# Reshaping a minibinder for a DUF3783 protein

The target was a DUF3783 domain-containing protein from Thermococci, and the sequence used may represent just one of its domains.

Target sequence: MGGRVLVVGFMPDEVEKLRKALSVPVFEVPEYCRDWAVSEVVDKAAELSGSSYWHLRKFVIMHAVDNETLKEVIRSVKSLNLGRVIFATTTGTSLTWKLEDLLNELMAEDEYFKAARWAREEAKKRKGPFLDIGKK

Starting minibinder, 74 residues: QAEDRPPFRIEPLDDDAPVDEEFIEDIRRFAEEKHRENPDVYVVIKLVRGDGGGEIEYIISLLNPEELAELEAQ

Backbone model:
């Protein structure tokens, strides 16, 4: 089984753009997979039917891709300007999870690091209006 | 002599750009909590720079012990 990309949260016309831009197969994951093991979704990807557009967030889940392909996928997706996309790879651990549990974990990770970044940007704004003359 | 290993590894996939020390600390805290919740988990974070020096994307992977052993053996 070669490298592939599973997507959730993309409209059909957005999936068409992804398929044109990416060098690996792209599979829409329909809502009926939400309580499947991720390994089942990967294994049956070519047999899935239905739209990925059932989630408020956009996910690109990469399976069995090397680091060079991973970089190419991320850059190509970002160049399409489809809004905030959560990127992930499958692992032996995540393959055993239910899809919805993986999606919830990915959202929690995104919120964690986004909140940390926001806090730092707010701290910089409190210093930004004034010259920083305090050297240590 | 063996030293304590942090429960995570950062893998920059692009040119060696400095990694923000504050981001490293965020990663450390995240990984330590995941490890506390499940001692068999090891966190790998891959960093990818977007086009034109854009925002860095990070890919977080939770590895089991078998995957960690494979990673260390190459």
């Amino acid at each position: 089984m070669g490298g592939r990309v599973l997507v959730v949260g993309f409209m059909p016309d957005e999936v068409e753009k992804l398929r044109k831009a990416l060098s690996v197969p792209v599979f829409e994951v329909p809502e009926y997979c939400r309580d499947w093991a991720v390994s089942e979704v990967v294994d049956k990807a070519a047999e899935l039917s239905g739209s990925s557009y059932w989630h408020l967030r956009k996910f690109v889940i990469m399976h069995a891709v090397d680091n060079e392909t991973l970089k190419e996928v991320i850059r190509s997706v970002k160049s399409l300007n489809l809004g905030r996309v959560i990127f992930a790879t499958t692992t032996g651990t995540s393959l055993t999870w239910k899809l919805e549990d993986l999606l919830n974990e990915l959202m929690a990770e995104d919120e964690y690091f986004k909140a940390a970044r926001w806090a730092r940007e707010e701290a910089k704004k409190r210093k930004g209006p004034f010259l920083d003359i305090g050297k240590k | 002599q063996a030293e304590d290993r942090p429960p995570f590894r950062i893998e920059p996939l692009d040119d060696d750009a400095p990694v923000d020390e504050e981001f490293i600390e965020d990663i450390r805290r995240f990984a330590e909590e995941k490890h506390r919740e499940n001692p068999d988990v090891y966190v790998v974070i891959k960093l990818v720079r977007g086009d034109g020096g854009g925002e860095i994307e990070y890919i977080i992977s939770l590895l089991n012990p078998e995957e960690l052993a494979e990673l260390e053996a190459q």

The target's site combined a helical stretch from N67 to K78, a strand and loop from F87 to T93, and a helical surface from E105 to K124. The binder met it mainly with its first helix, two strands and neighbouring loops.

All structures and outcomes here came from computational prediction, and none was confirmed by experiment. Each design made several swaps in the binder and was compared with the baseline, the best design up to that point.

## Design 1

D14K/E22D/E57D/L63P was expected to reduce affinity sharply. The model could not place this binder confidently, so only the old contacts offered clues. D14K put a positive charge where a salt bridge to the target's R75 had been, while proline at 63 may have distorted the third strand.

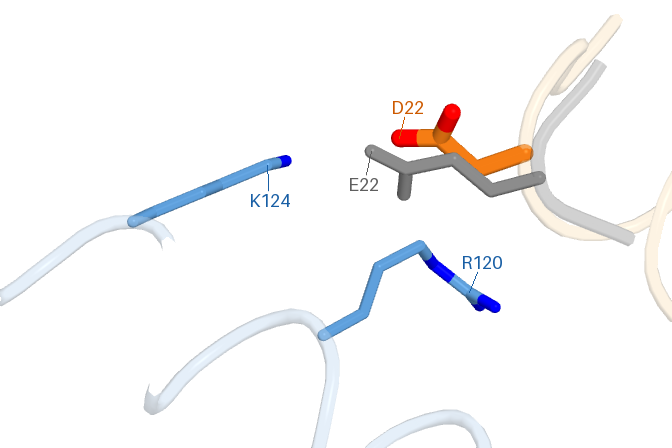
E22D near the target's R120 and K124, with the old side chain gray, the new one orange and target residues blue. Only one of the repeated predictions is pictured each time, with dashes for its possible hydrogen bonds; some don't hold up in repeat predictions, and the text doesn't count them.

## Design 2

Predicted binding was much weaker with D26W/I59Y/S61F/N64Q, and no reliable pose emerged. Binder D26 had formed a salt bridge with the target's R120, I59 had nestled against L70, I74, F87 and A88, and S61 had hydrogen-bonded to T89. Aromatic rings at all three positions may have crowded the interface.

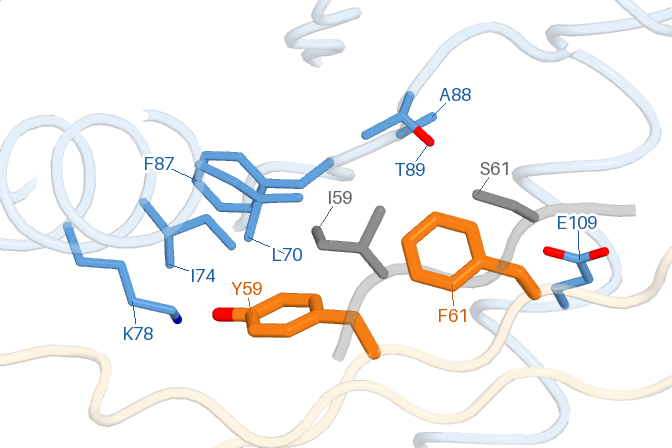
I59Y and S61F with target residues including I74, F87 and T89.

## Design 3

D51E/E57R/S61A gave a far poorer predicted binder, whose placement was uncertain. E57R reversed a charge facing the target's K78 and R84, plausibly causing repulsion. Alanine at 61 also lacked the hydroxyl that had bonded to the target's T89.

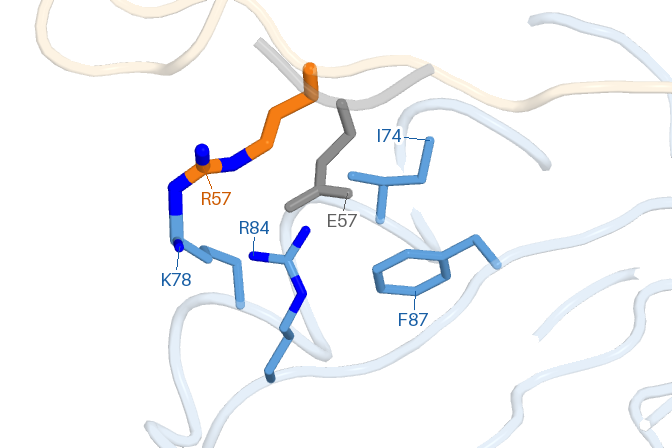
E57R beside the target's I74, K78, R84 and F87.

## Design 4

D26S/K46Q/L63F/E67W was expected to be a much weaker binder. Serine could not reproduce D26's salt bridge to the target's R120, and two large rings replaced side chains that had rested on its T91. Without a dependable pose, these remained possible causes only.

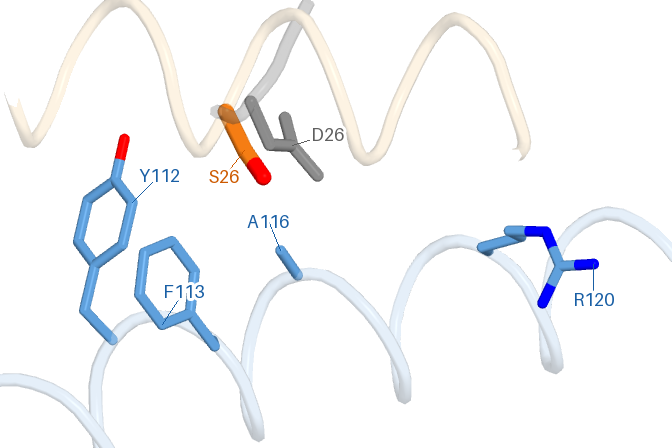
D26S with the target's Y112, F113, A116 and R120.

## Design 5

With L13V/E22D/F30H/L63N, predicted binding fell steeply and the binder's position was unresolved. F30 had lain against the target's E109, Y112 and F113, a largely aromatic patch that the smaller, more polar histidine might cover less well. The swaps at 13 and 63 also changed leucines that had touched the target.

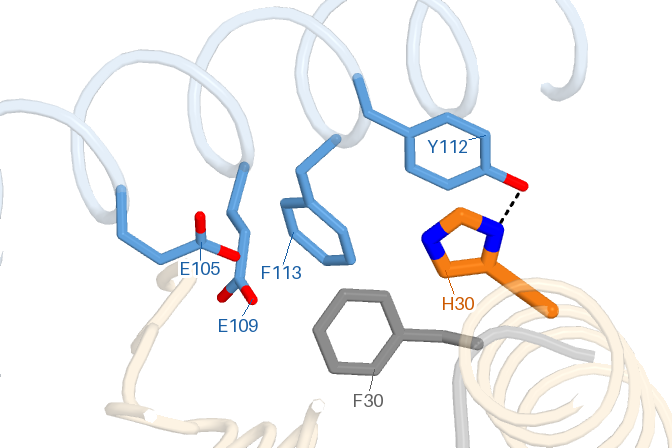
F30H near the target's E109, Y112 and F113.

## Design 6

E57Q/Y58F/I59H/E67Y was a far poorer predicted binder, again without a trustworthy pose. Histidine at 59 brought a polar ring to the target's hydrophobic patch around I74 and F87, probably a poor match. Y58F kept an aromatic ring at a position that had touched the target's F113.

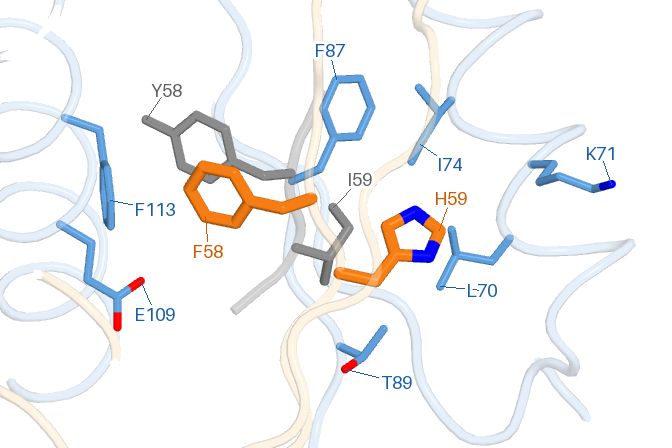
I59H and Y58F, overlaid on the earlier design's pose, with target residues including I74, F87 and F113.

## Design 7

E22D/F30K/D51W/L62W was expected to reduce affinity. Tryptophan at 62 reached additional target residues, including L102 and L106, and W51 leaned on R75. However, position 62 lost its backbone hydrogen bond to the target's T93, K30 lost contact with E109, and D22 touched R120 without a salt bridge. The added bulk apparently did not offset these and other losses.

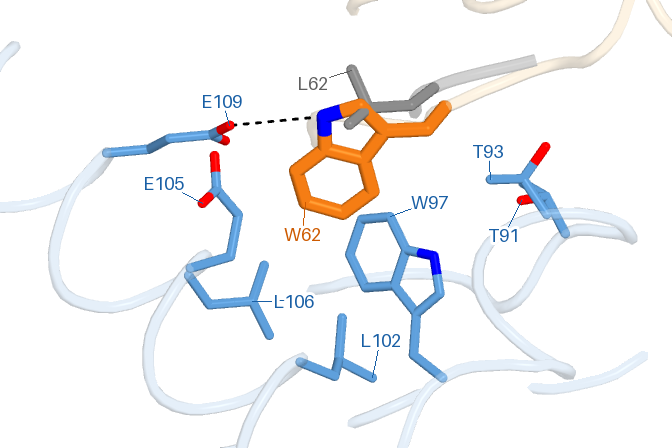
L62W among target residues including T93, W97, L102 and L106.

## Design 8

Predicted binding was far weaker for E22T/R29Y/K46H/E67F, which could not be positioned with confidence. R29Y removed a positive charge near the target's R120, seemingly a helpful move, but E22T removed that arginine's acidic partner. K46H also replaced the lysine that had hydrogen-bonded to the target's N67.

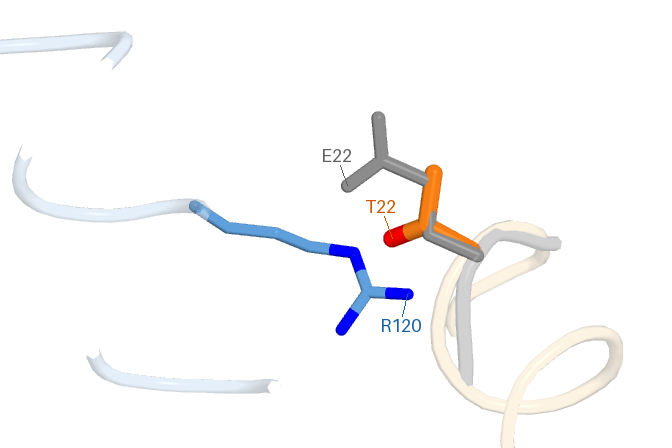
E22T beside the target's R120, with the variant overlaid on the earlier design's pose.

## Design 9

D14E/E22D/E67K was expected to be a much weaker binder, and its pose was unreliable. Two swaps merely adjusted the length of an acid. The third reversed the charge of binder E67, which had touched the target's T91 and accepted a hydrogen bond from the G92 backbone, something a lysine side chain cannot do.

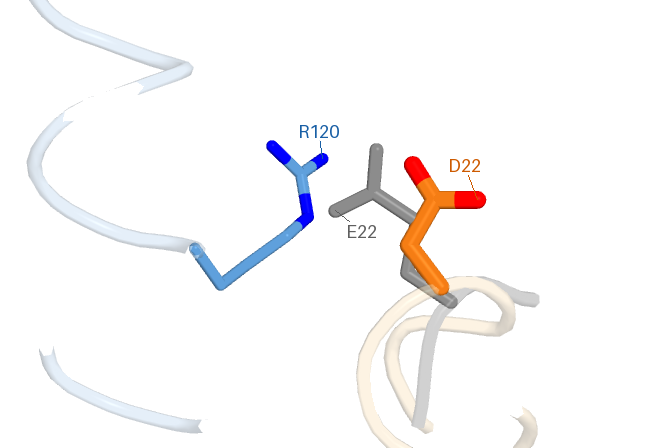
E22D next to the target's R120.

## Design 10

L13D/D14E/F23V/I60N left predicted binding about the same. E14 lost the salt bridge to the target's R75, but D13 formed one with K71. Positions 23 and 60 both lost contact with the target's F113, while N60 hydrogen-bonded to E109 and made backbone bonds with F87 and T89. Gains and losses seemed to cancel, and the starting design remained the baseline.

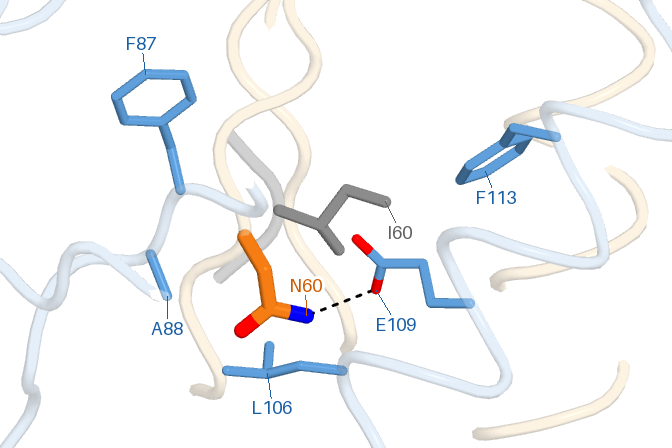
I60N with the target's F87, A88, L106, E109 and F113.

## Design 11

E22D/N38D/G50A/S61Q was expected to enhance affinity, and it became the baseline. Glutamine at 61 preserved the hydrogen bond to the target's T89 and also reached T91, while A50 settled against K78. D22 kept the salt bridge to the target's R120 and added a backbone hydrogen bond; D38 made no lasting contact. E22D had also appeared in four poorer predicted binders, so it was no guarantee by itself.

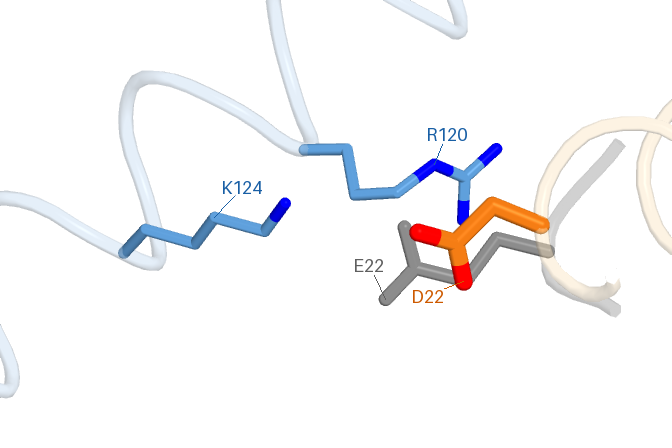
E22D with the target's R120 and K124.

## Design 12

D14W/K34Y/D51Q was a far poorer predicted binder than the new baseline, with no well-defined pose. D14 had formed salt bridges with the target's K71 and R75, and K34 with its E105. Neutral aromatic rings could supply none of these, which may explain the drop.

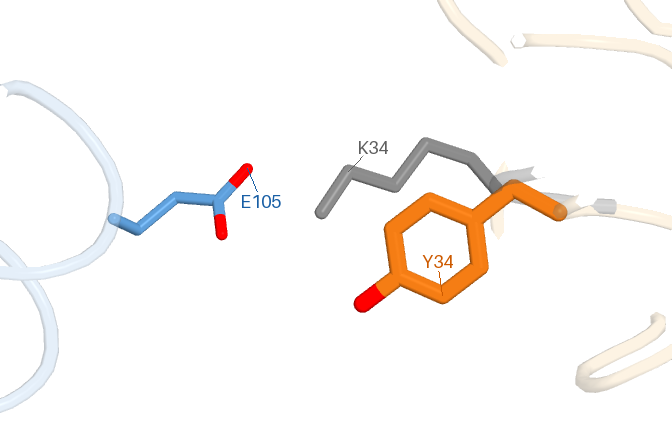
K34Y near the target's E105, with the variant overlaid on the earlier design's pose.

## Design 13

F23W/E55D/E57W/I60Y was expected to reduce affinity greatly. W57 still touched the target's I74 and F87, but the salt bridges from positions 55 and 57 disappeared. W23 only grazed the target's F113, and Y60 lost it altogether. Larger rings did not appear to fit these surfaces better.

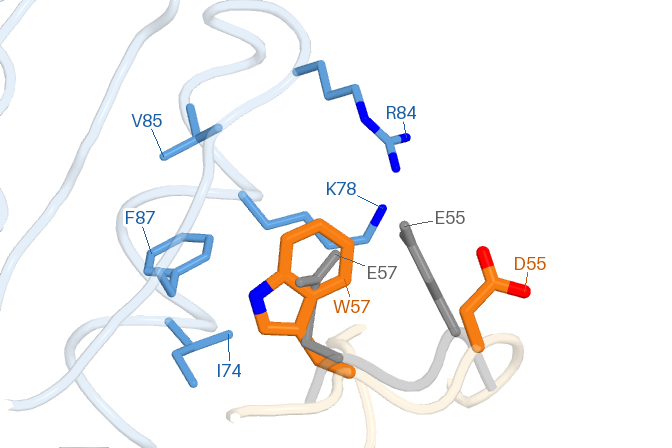
E57W and E55D with target residues including I74, K78, R84 and F87.

## Design 14

Predicted binding was much weaker with L13M/D14E/K34L, and the binder adopted a different pose. Positions 13 and 14 lost their hold on the target's N67, K71 and R75. Position 34, formerly paired with the target's E105, now rested on R75. Losing contacts on both sides of the site may have allowed the shift.

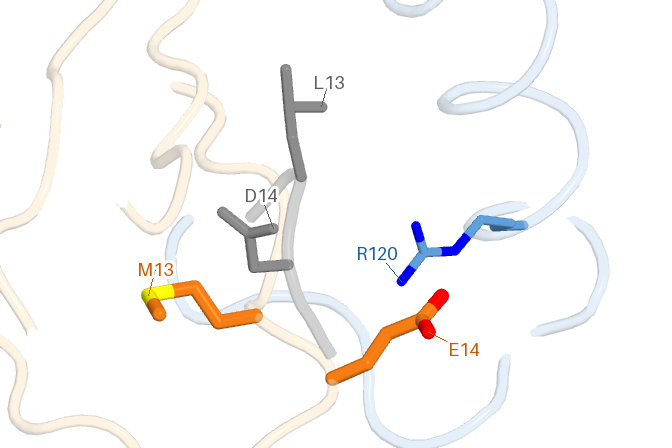
D14E and L13M with the target's R120, showing the old binder overlaid on the new pose.

## Design 15

L13K/R29A/E67V was expected to be a far weaker binder and yielded no convincing pose. Lysine at 13 put a positive charge near the target's K71, where design 10 had accommodated an acid. Valine at 67 also had no side-chain group to bond with the target's G92 backbone.

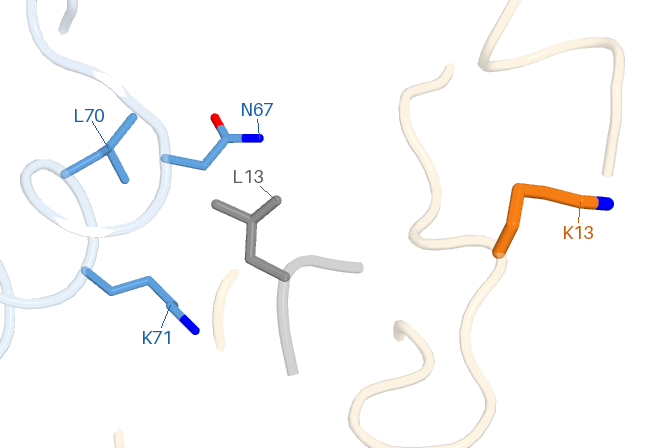
L13K, overlaid on the earlier design's pose, near the target's N67, L70 and K71.

## Design 16

P18E/E57I/I60V gave a better predicted binder, and these swaps were carried forward. I57 retained contact with the target's I74 but gave up the salt bridges to K78 and R84, showing that those were dispensable here. V60 kept only the target's E109, and E18 made no stable contact. The contacts did not explain the gain, although isoleucine and valine both favor strands and may have steadied the binder's fold.

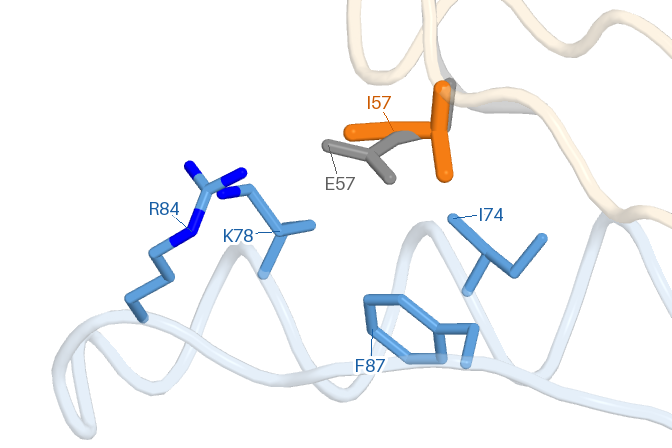
E57I with the target's I74, K78, R84 and F87.

## Design 17

L13F/I27M/I59M made predicted binding much weaker. F13 gained the target's L70 but lost the backbone hydrogen bond to K71, while M27 stayed on F113. M59 picked up the target's L70 and T89 but left I74, and several contacts elsewhere disappeared. Shape seemed to matter even when every swap stayed hydrophobic.

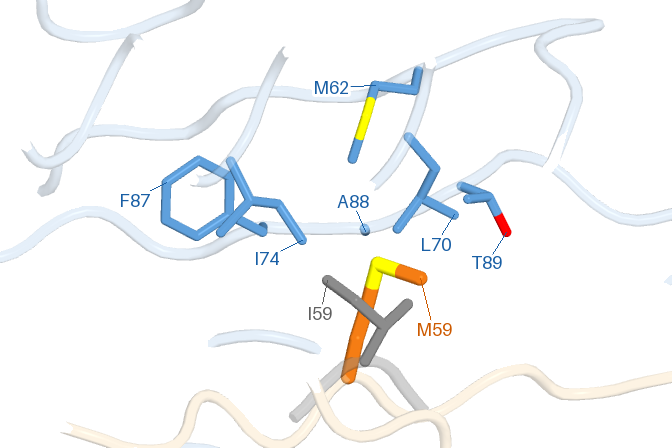
I59M among target residues including L70, I74, F87 and T89.

## Design 18

L13F/D22S/D26E was a much poorer predicted binder. Both salt bridges to the target's R120 vanished: S22 made no consistent contact, and E26, though still acidic, kept only a backbone hydrogen bond to Y112. F13 again lacked the backbone bond to the target's K71, so the loss could not be assigned to the helix alone.

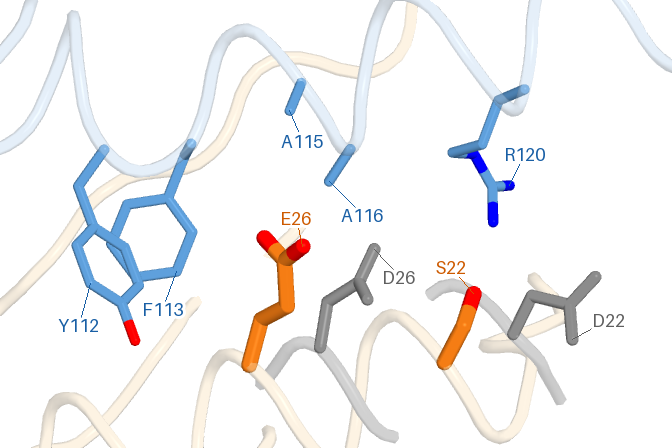
D26E and D22S with target residues including Y112, F113 and R120.

## Design 19

A17I/I27V/R49L/D51S was expected to enhance affinity and became the baseline. V27 still touched the target's F113, and L49 kept the backbone hydrogen bond to R75, while I17 and S51 made no sustained contact. The contacts offered no clear explanation, though removing a positive charge near the target's R75 may have helped.

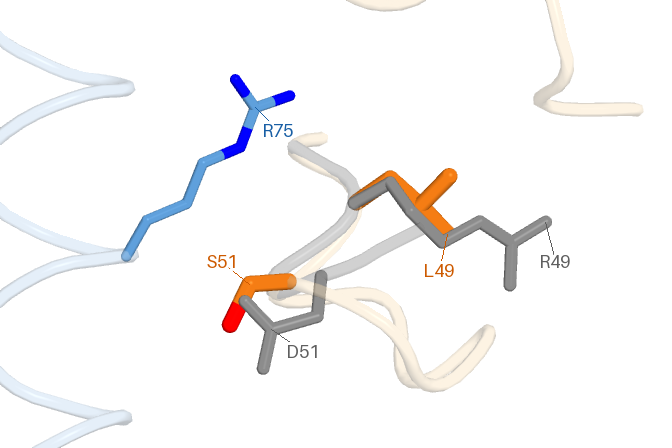
R49L and D51S beside the target's R75.

## The best design

Design 19 was the best overall, combining its own swaps with those of designs 11 and 16. Its predicted binding was far stronger than the starting design's, and its interface was modelled with confidence.

Final sequence: QAEDRPPFRIEPLDDDIEVDEDFIEDVRRFAEEKHREDPDVYVVIKLVLASGGGEIIYIVQLLNPEELAELEAQ

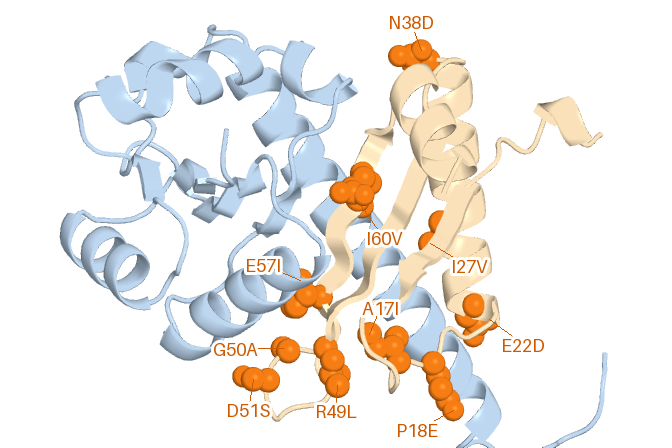
The final complex, with the target pale blue, the binder pale orange and side chains changed from the start shown as orange spheres.

## What this target wants

Because swaps always came in groups, these preferences are inferences. The predictions favored compact hydrophobic side chains on the binder's strands: V48, I57 and I59 over the target's patch around I74 and F87, and V60 against its E109. On the binder's first helix, F23, V27 and F30 covered the target's F113, with F30 also meeting Y112.

Around that core, the predictions favored complementary charges. Binder D22 and D26 paired with the target's R120, D14 with K71 and R75, E55 with K78, and K34 with E105. The target's T89 to T93 segment suited a polar Q61, leucines at 62 and 63, and E67, supported by backbone hydrogen bonds from binder positions 62 and 64. Binder L13 and L49 made further backbone bonds to the target's K71 and R75.

The predictions disfavored designs that added positive charge facing the target's basic residues, placed bulky rings along the third strand, or replaced D26, F30, K34, I59, L63 or E67. Modest changes that preserved these positions gave the strongest predicted binding.